The starting design is a nanobody set against a helix-turn-helix domain-containing protein from Deinococcus. Each chain is numbered sequentially, without an antibody numbering scheme.

Target: MKTFRPAPEDAPVMLRPSQIVKRYSLPRDRVYRAISSGELPAYDAGSPARPAFLIREAHVEAWLESLRVAPTAPRGNK

Starting nanobody: EVQLQESGGGLVQAGGSLRLSCAASGSIGSIYTMGWYRQAPGKQREVVAVILSNGATTYVDSVKGRFTISRDNAKNTVYLQMNSLKPEDTAVYYCNVFRSIGGVYEEWGKGTLVTVSS

In silico complex, binder last:
Amino acid sequence: MKTFRPAPEDAPVMLRPSQIVKRYSLPRDRVYRAISSGELPAYDAGSPARPAFLIREAHVEAWLESLRVAPTAPRGNK
Amino acid sequence: EVQLQESGGGLVQAGGSLRLSCAASGSIGSIYTMGWYRQAPGKQREVVAVILSNGATTYVDSVKGRFTISRDNAKNTVYLQMNSLKPEDTAVYYCNVFRSIGGVYEEWGKGTLVTVSS
Repeated sequence: MKTFRPAPEDAPVMLRPSQIVKRYSLPRDRVYRAISSGELPAYDAGSPARPAFLIREAHVEAWLESLRVAPTAPRGNK
Repeated sequence: EVQLQESGGGLVQAGGSLRLSCAASGSIGSIYTMGWYRQAPGKQREVVAVILSNGATTYVDSVKGRFTISRDNAKNTVYLQMNSLKPEDTAVYYCNVFRSIGGVYEEWGKGTLVTVSS
């Protein structure tokens, strides 16, 4: 028998897209593109017509690691 | 719906290693995040490690260099390799899955106890 599953408050900090933009100096379009593609996981407390995105801080931190410029980025190596 | 099954917990001496596994059964899609969280007695649950669908990872500072999160997408399974274990790593470890594309969905495992004795 399952009693109670721990609530999401154990993810202590949720960020809005605007806070991510401001805190990390990222282009707004980049943040929203990552949300819409699913690369930045987001909770949507709204609807398709009125999104209200909340993002767990740990997910932002992992996503930022994926944005680091890789030394092996393709540059027409032919 | 998705069911999560953790395994690999147990009692280990300090300095030892454990490997946790968490298999997600059911249909979740191809774009989802998995992670490990832990809750020690008398403390709040904290993030341990997260791995995004693209493979990007992050770790809480206290486990960096000792723990490694990985995933096998063919098996919908996430792993936590825990090396150089310390008594402060003693906690119930919870698997988490989160999907935002195709409808928000989040599920937690029941947890697996890890006890590190000195």

The nanobody's CDR2 lies along a target helix, with Val50 against His59 and Thr58 against Glu61 and Ala62. Its Leu52 and Phe98 bridge that helix and the target loop around Pro41. In CDR3, Glu106 and Glu107 form salt bridges with target Arg56 and Lys2.

All structures and binding outcomes here are computed, and none has been tested by experiment. Each mutant carries edits to the nanobody and is compared with the parent, the best design up to that point.

What do V50L, A56S and S100R do to affinity for the target?

Prediction: They lower it sharply. In the parent, Val50 rests on target His59, Ala56 on Ser66, and Ser100 on Pro41 and Ala42. The mutant cannot be placed reliably on the target. Every replacement is larger, so crowding is plausible, though no single edit can be blamed.

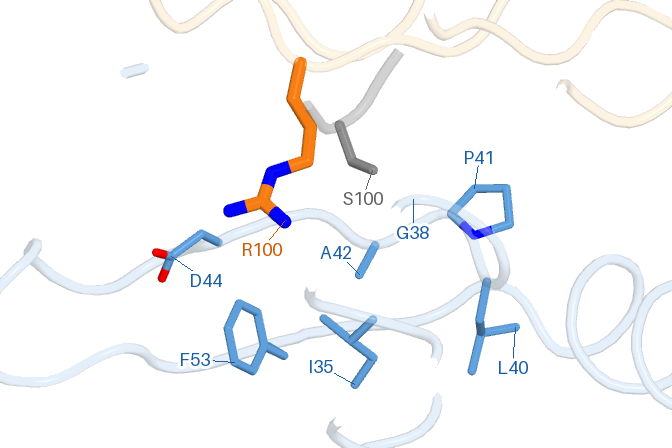
S100R near target Pro41 and Ala42, with the old side chain gray, the new one orange and target residues blue. Only one of the repeated predictions is pictured each time, with dashes for its possible hydrogen bonds; a bond that most other predictions lack is treated as absent in the text.

How does binding shift, if at all, with V50L, F98V and E107Q?

Prediction: It shifts downward, and the binding geometry becomes uncertain. The parent's Phe98 spreads across target Pro41, Ala42, Tyr43 and His59, a span that valine probably cannot cover. Gln107 also lacks the charge that paired with target Lys2, and Leu50 adds bulk where valine met His59.

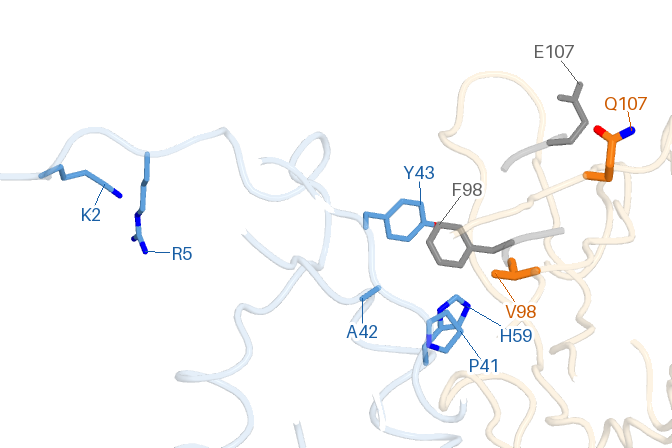
F98V and E107Q, with target Lys2, Pro41, Tyr43 and His59.

If L52R, V104Y and E107A were the only differences from the parent, would binding remain the same?

Prediction: No, it would decrease greatly, with no dependable pose. Leu52 sits against target Pro41, Ala62 and Trp63, a largely nonpolar patch likely to disfavor arginine's charge. The mutant also enlarges the side chain touching target Tyr43 and removes the acid facing Lys2.

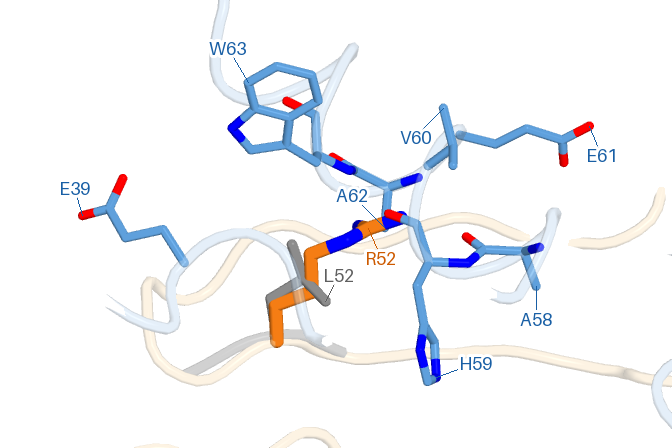
L52R laid onto the parent's pose, near target His59, Ala62 and Trp63.

Can S53T, N54M and F98N be regarded as beneficial for engaging the target?

Prediction: No, they are highly detrimental, and no clear docking emerges. Ser53 only grazes target Gly38, as Asn54 does Glu39 and Ser66. The likelier cause is therefore the exchange of Phe98's broad, well-packed ring for a small polar amide.

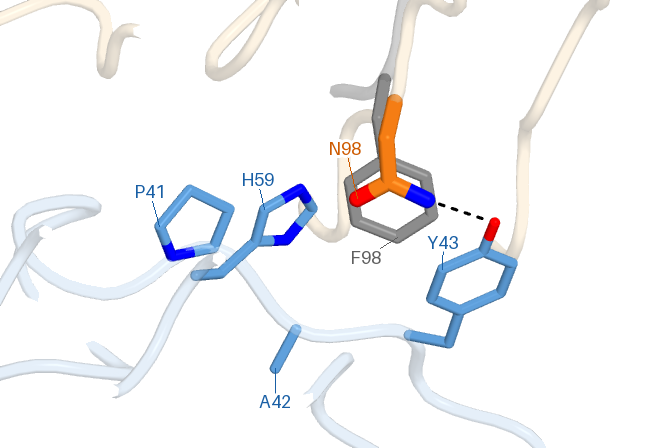
F98N among target Pro41, Ala42, Tyr43 and His59.

What happens to affinity with T57H, F98H and E107D?

Prediction: It falls steeply, leaving the pose unresolved. Histidine keeps a ring at position 98, but a smaller, more polar one that may suit target Pro41 and Tyr43 poorly. Asp107 shortens the acid that reached target Lys2, while the original Thr57 only brushes Ala62 and Glu65.

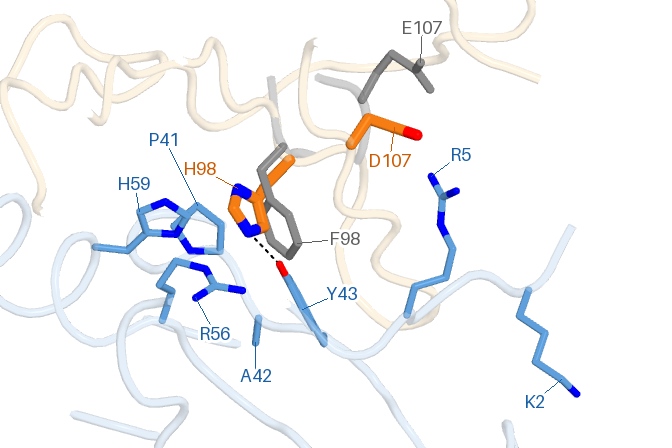
F98H and E107D, with target Lys2, Pro41, Tyr43 and His59.

Which way, if any, does binding move with T33S, S100Q and V104E?

Prediction: It moves upward, and the nanobody repositions. Thr33 hardly reached target Pro41 and His59, whereas the smaller Ser33 nestles against His59 and hydrogen-bonds to it. Glu104 trades valine's contact with target Tyr43 for one with Lys2, a favorable neighbor for an acid. Gln100 gives up serine's contacts with Pro41 and Ala42.

Elsewhere, nanobody Tyr32 gains target Pro41, and Gln39 hydrogen-bonds to Asp10. Nanobody Tyr37 exchanges its hydrogen bond with Arg56 for packing on Pro12, while Ile31 leaves Gly38 and Ile101 leaves Ser37. The credit cannot be divided among the edits, and all three enter the new parent.

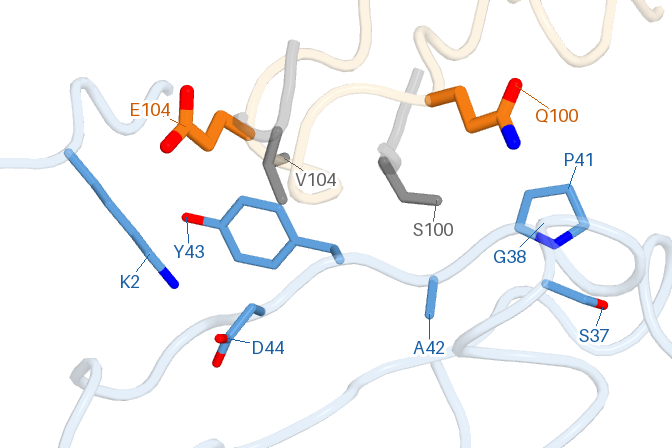
V104E and S100Q, with target Lys2, Pro41, Ala42 and Tyr43.

Would binding stay the same with N54Y, F98W and E106Y?

Prediction: No, it would drop considerably, and the mutant finds no convincing position. Tyr106 cannot make glutamate's salt bridge with target Arg56, and tryptophan may be too large for the space Phe98 fills. Tyr54 adds further bulk where asparagine just skims target Ser66.

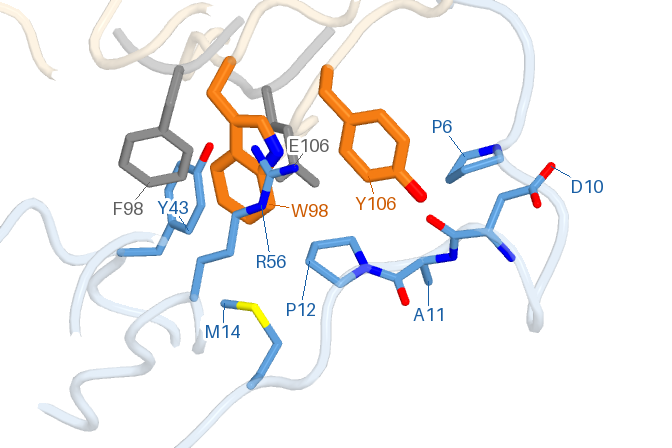
F98W and E106Y, with target Met14, Tyr43 and Arg56.

Are T57D, F98L and E104Q helpful for engaging the target?

Prediction: No, they are detrimental. Leu98 retains target Pro41, Tyr43 and His59 but loses Ala42, suggesting that hydrophobicity alone does not replace the ring. Neutral Gln104 lets go of target Lys2, and Asp57 only grazes Ala62. A new contact between nanobody Val50 and His59 does not compensate.

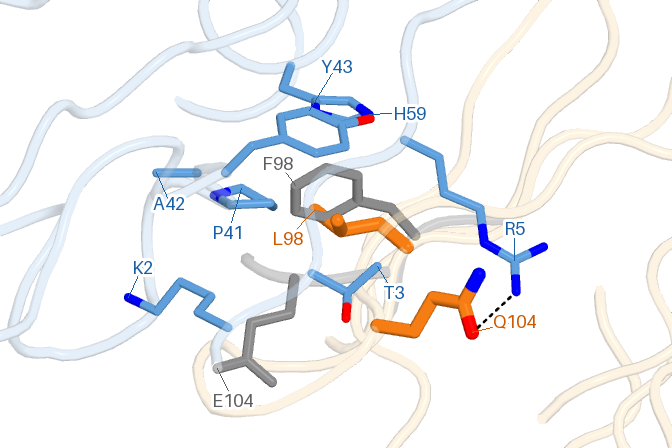
F98L and E104Q, with target Lys2, Pro41, Ala42, Tyr43 and His59.

What effect do S33F, G102T and E104F have on affinity?

Prediction: They reduce it greatly, and no trustworthy pose results. Phe33 puts a large ring where serine fits closely against target His59, and it cannot supply the hydrogen bond. Phe104 removes the acid beside target Lys2. Gly102 has no lasting target contact, though threonine could restrict the loop.

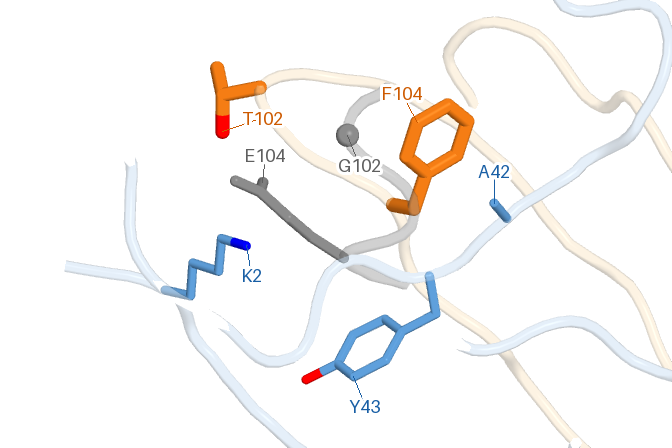
E104F and G102T laid onto the parent's pose, near target Lys2, Ala42 and Tyr43.

Does binding shift with L52Y, Y105K and E106S?

Prediction: It shifts far downward, with the docking left in doubt. Tyrosine may overfill Leu52's place among target Pro41, Ala62 and Trp63. Ser106 lacks the charge to pair with target Arg56, and Lys105 replaces a ring that lightly touches Tyr43.

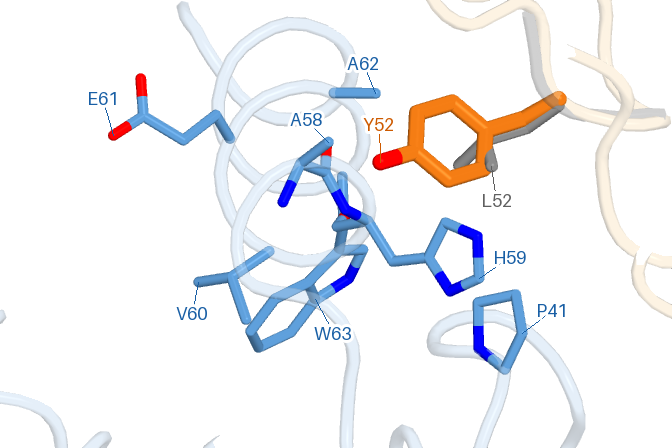
L52Y laid onto the parent's pose, near target Pro41, Ala62 and Trp63.

If only T58F, F98L and E106D changed, would binding hold steady?

Prediction: No, it would decrease. Phe58 meets the same target residues as threonine (Ala58, Glu61 and Ala62), and Asp106 still pairs with Arg56. Leu98, however, keeps only His59. Nanobody Arg45 also loses its backbone hydrogen bond with target Asp10, and Glu107 a salt bridge with Arg5. Nanobody Trp108 moves from Pro8 to Pro12, and Asn96 gains a hydrogen bond to Arg56. Thinner packing at position 98 probably contributes to the decline.

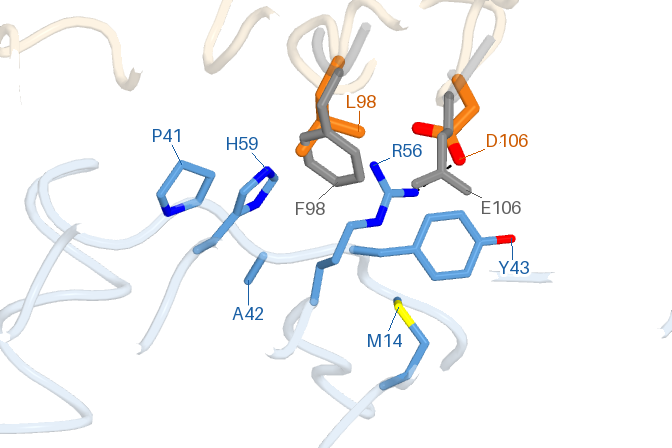
F98L and E106D, with target Pro41, Tyr43, Arg56 and His59.

Do L52A, Q100S and E104F benefit engagement of the target?

Prediction: No, they are very detrimental, and the mutant's placement is unreliable. Alanine probably leaves a gap where Leu52 meets target Pro41, Ala62 and Trp63. Phe104 again takes away the acid near target Lys2, whereas Gln100 has no stable contact to lose.

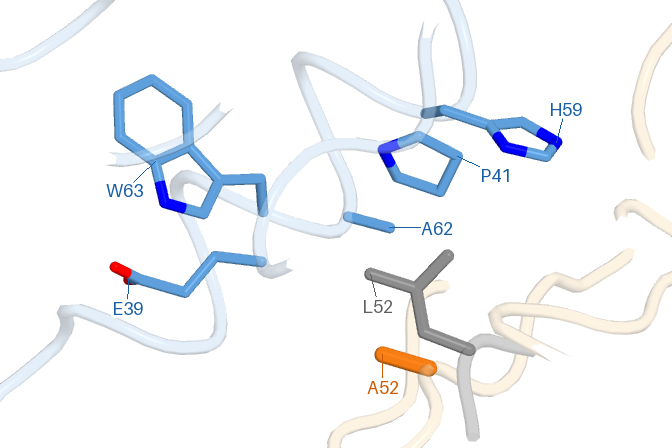
L52A beside target Pro41, Ala62 and Trp63.

What do T57I and G103K do to affinity?

Prediction: They raise it, and the pose moves. Where Gly103 merely brushed target Tyr43, Lys103 hydrogen-bonds to it through the backbone, so the lysine's charge need not be the reason. Ile57, like threonine, only skims target Ala62 and Glu65.

Nanobody Phe98 now also reaches target Met14, and Gln100 rests on Tyr43 and hydrogen-bonds to the backbone of Asp44, although Leu52 leaves Trp63. The gain may come from this reseating as a whole. Both edits are carried forward.

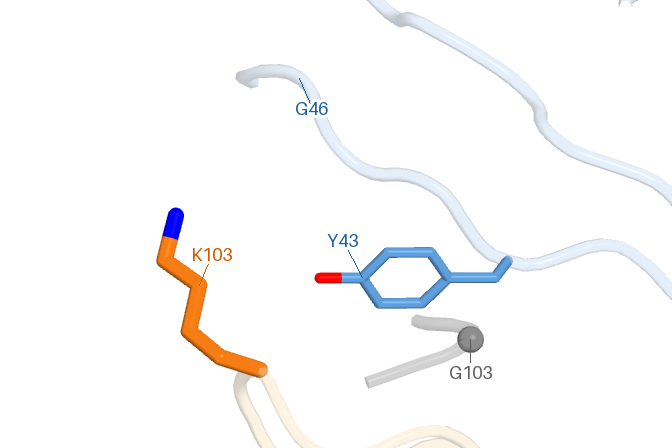
G103K near target Tyr43 and Gly46, with the old binder laid onto the new pose.

How does binding respond to Y32N, S33V and N54S?

Prediction: It shifts downward. Val33 lies against target Pro41 and His59 but has no hydroxyl for the His59 hydrogen bond, a plausible cost. Asn32 still meets Pro41 with a smaller surface, and Ser54 loses a faint contact with target Glu39. Nanobody Phe98 also parts from target Met14 and Thr58 from Ala58, while Gln100 slides from Tyr43 to Ala42.

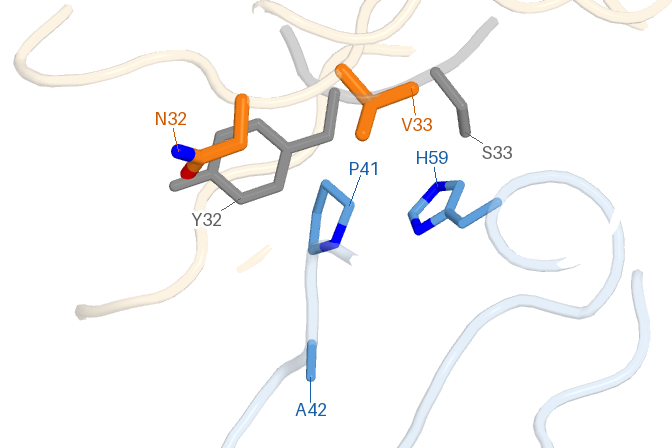
S33V and Y32N, with target Pro41, Ala42 and His59.

With Q100S, K103G and Y105F, would binding remain the same?

Prediction: No, it would increase. Phe105 keeps tyrosine's contacts with target Met14 and Tyr43 and adds Phe4. Removing the hydroxyl plausibly lets the ring settle better into this hydrophobic cluster, though the edit is not tested alone.

The other edits restore starting residues. Ser100 gives up target Tyr43 and Asp44, and Gly103 loses the backbone hydrogen bond to Tyr43, so those interactions appear dispensable here. This mutant becomes the parent.

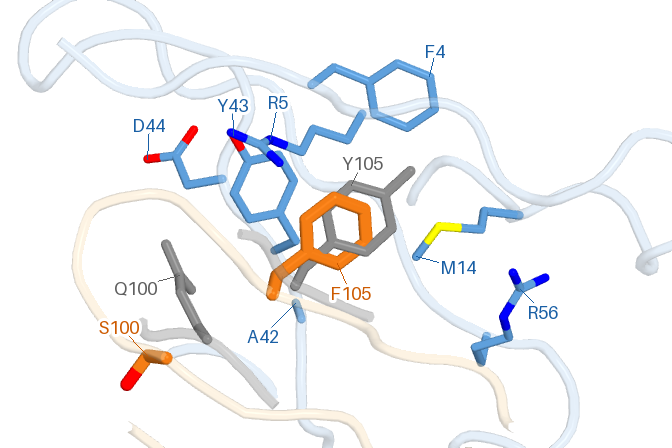
Y105F and Q100S, with target Phe4, Met14, Tyr43 and Asp44.

Can Y59Q, G103A and E106D be considered beneficial?

Prediction: No, they are strongly detrimental. Position 59 has no steady target contact before or after, Ala103 loses only glycine's light touch on target Tyr43, and Asp106 keeps the Arg56 salt bridge. These local changes hardly explain so large a drop.

Farther away, nanobody Gln39 loses its packing on target Asp10, Val47 leaves Ala58, and Trp108 moves from Ala11 to Pro12, while Asn96 hydrogen-bonds to Arg56. Similar changes at Asn96 and Trp108 accompanied E106D before, so the shorter acid may pull the framework out of place.

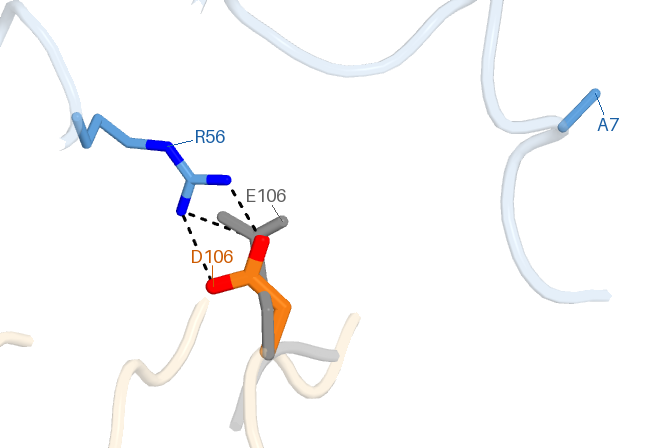
E106D with target Ala7 and Arg56.

What becomes of affinity with A56V, E104Y and F105R?

Prediction: It falls sharply, and the pose changes. Arg105 holds none of phenylalanine's contacts with target Phe4, Met14 and Tyr43, probably because a charged chain suits that cluster poorly. Val56 extends from target Ala62 to Glu65 and Ser66, and Tyr104 settles on Pro41 and Ala42, where glutamate only grazed Arg5. Despite those additions, nanobody Leu52 loses Pro41 and His59, and Val50 loses Ala58.

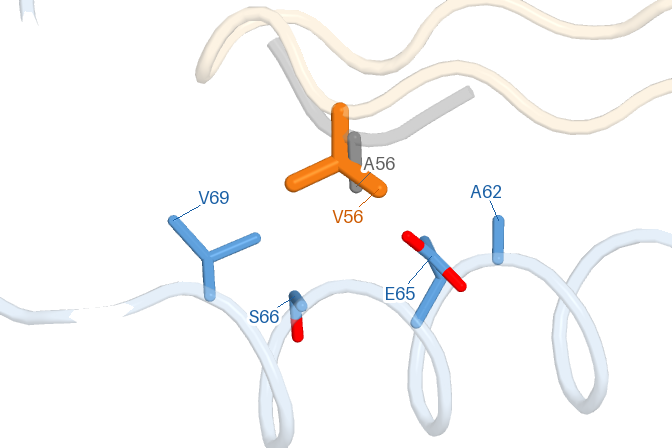
A56V near target Ala62, Glu65 and Ser66, with the old binder laid onto the new pose.

Which way does binding go, if anywhere, with L52S, G103E and E106D?

Prediction: It goes far down, and no credible pose is found. Small, polar serine is unlikely to replace Leu52 against target Pro41, His59 and Ala62. The mutant also adds charge beside target Tyr43 and shortens the acid facing Arg56, so the blame may be shared.

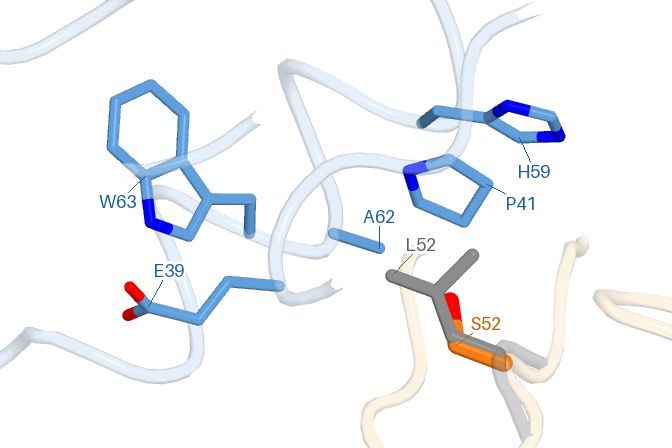
L52S laid onto the parent's pose, near target Pro41, His59 and Ala62.

If I57V, T58G and F105K were the only differences, would binding be unchanged?

Prediction: No, it would decrease greatly. Lys105, like arginine, fails to engage target Phe4, Met14 and Tyr43. Gly58 has no side chain to cover target Ala58 and Glu61 and only brushes Ala62, which nanobody Ala56 also leaves. Val57 stays as peripheral as isoleucine, so the other two edits probably matter more.

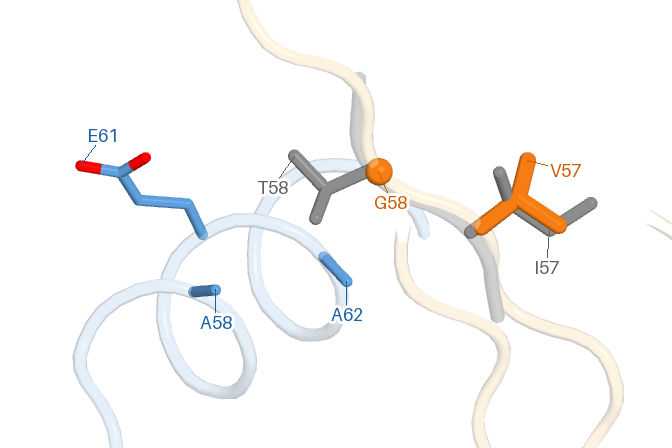
T58G and I57V beside target Ala58, Glu61 and Ala62.

The best design overall is the mutant made with Q100S, K103G and Y105F, which differs from the start by T33S, T57I, V104E and Y105F. Its interface is modelled with confidence, and it is predicted to bind far better than the starting nanobody.

Final nanobody: EVQLQESGGGLVQAGGSLRLSCAASGSIGSIYSMGWYRQAPGKQREVVAVILSNGAITYVDSVKGRFTISRDNAKNTVYLQMNSLKPEDTAVYYCNVFRSIGGEFEEWGKGTLVTVSS

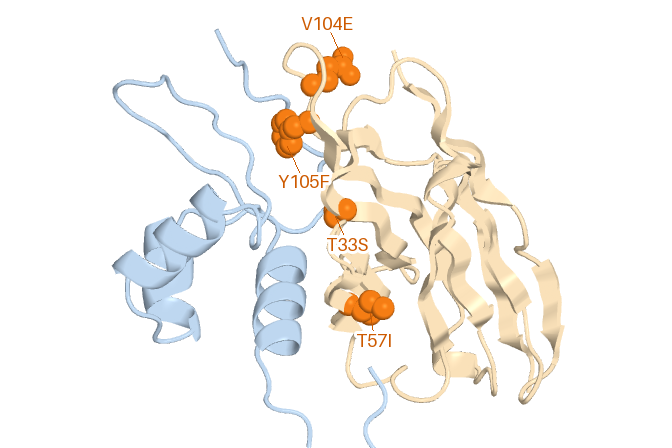
The final complex, with the target pale blue, the nanobody pale orange and side chains that differ from the start as orange spheres.

Against this target, the predictions favor well-fitted hydrophobic side chains at three nanobody positions. Phe98 spans target Met14, Pro41, Ala42, Tyr43 and His59. Leu52 sits between Pro41, His59 and Ala62, and Phe105 joins Phe4, Met14 and Tyr43. Around them, the favored polar residues are a small hydrogen-bonding serine at 33 for target His59 and a full-length glutamate at 106 for Arg56.

Support comes from nanobody Tyr32 on target Pro41, and from Val47, Val50, Ala56 and Thr58 along the target helix. Framework residues Tyr37, Gln39, Arg45 and Trp108 hold the target loop from Pro8 to Pro12. Ile57 and Glu104 belong to the best design, although their light contacts do not show why.

The predictions argue against replacing Phe98 or Leu52 with anything tried, larger or smaller. They also disfavor a positive charge at 105, losing the hydroxyl at 33, stripping the side chain from 58, and shortening or neutralizing Glu106. Because every mutant combines edits, these preferences are inferred, and they are firmest where several substitutions point the same way.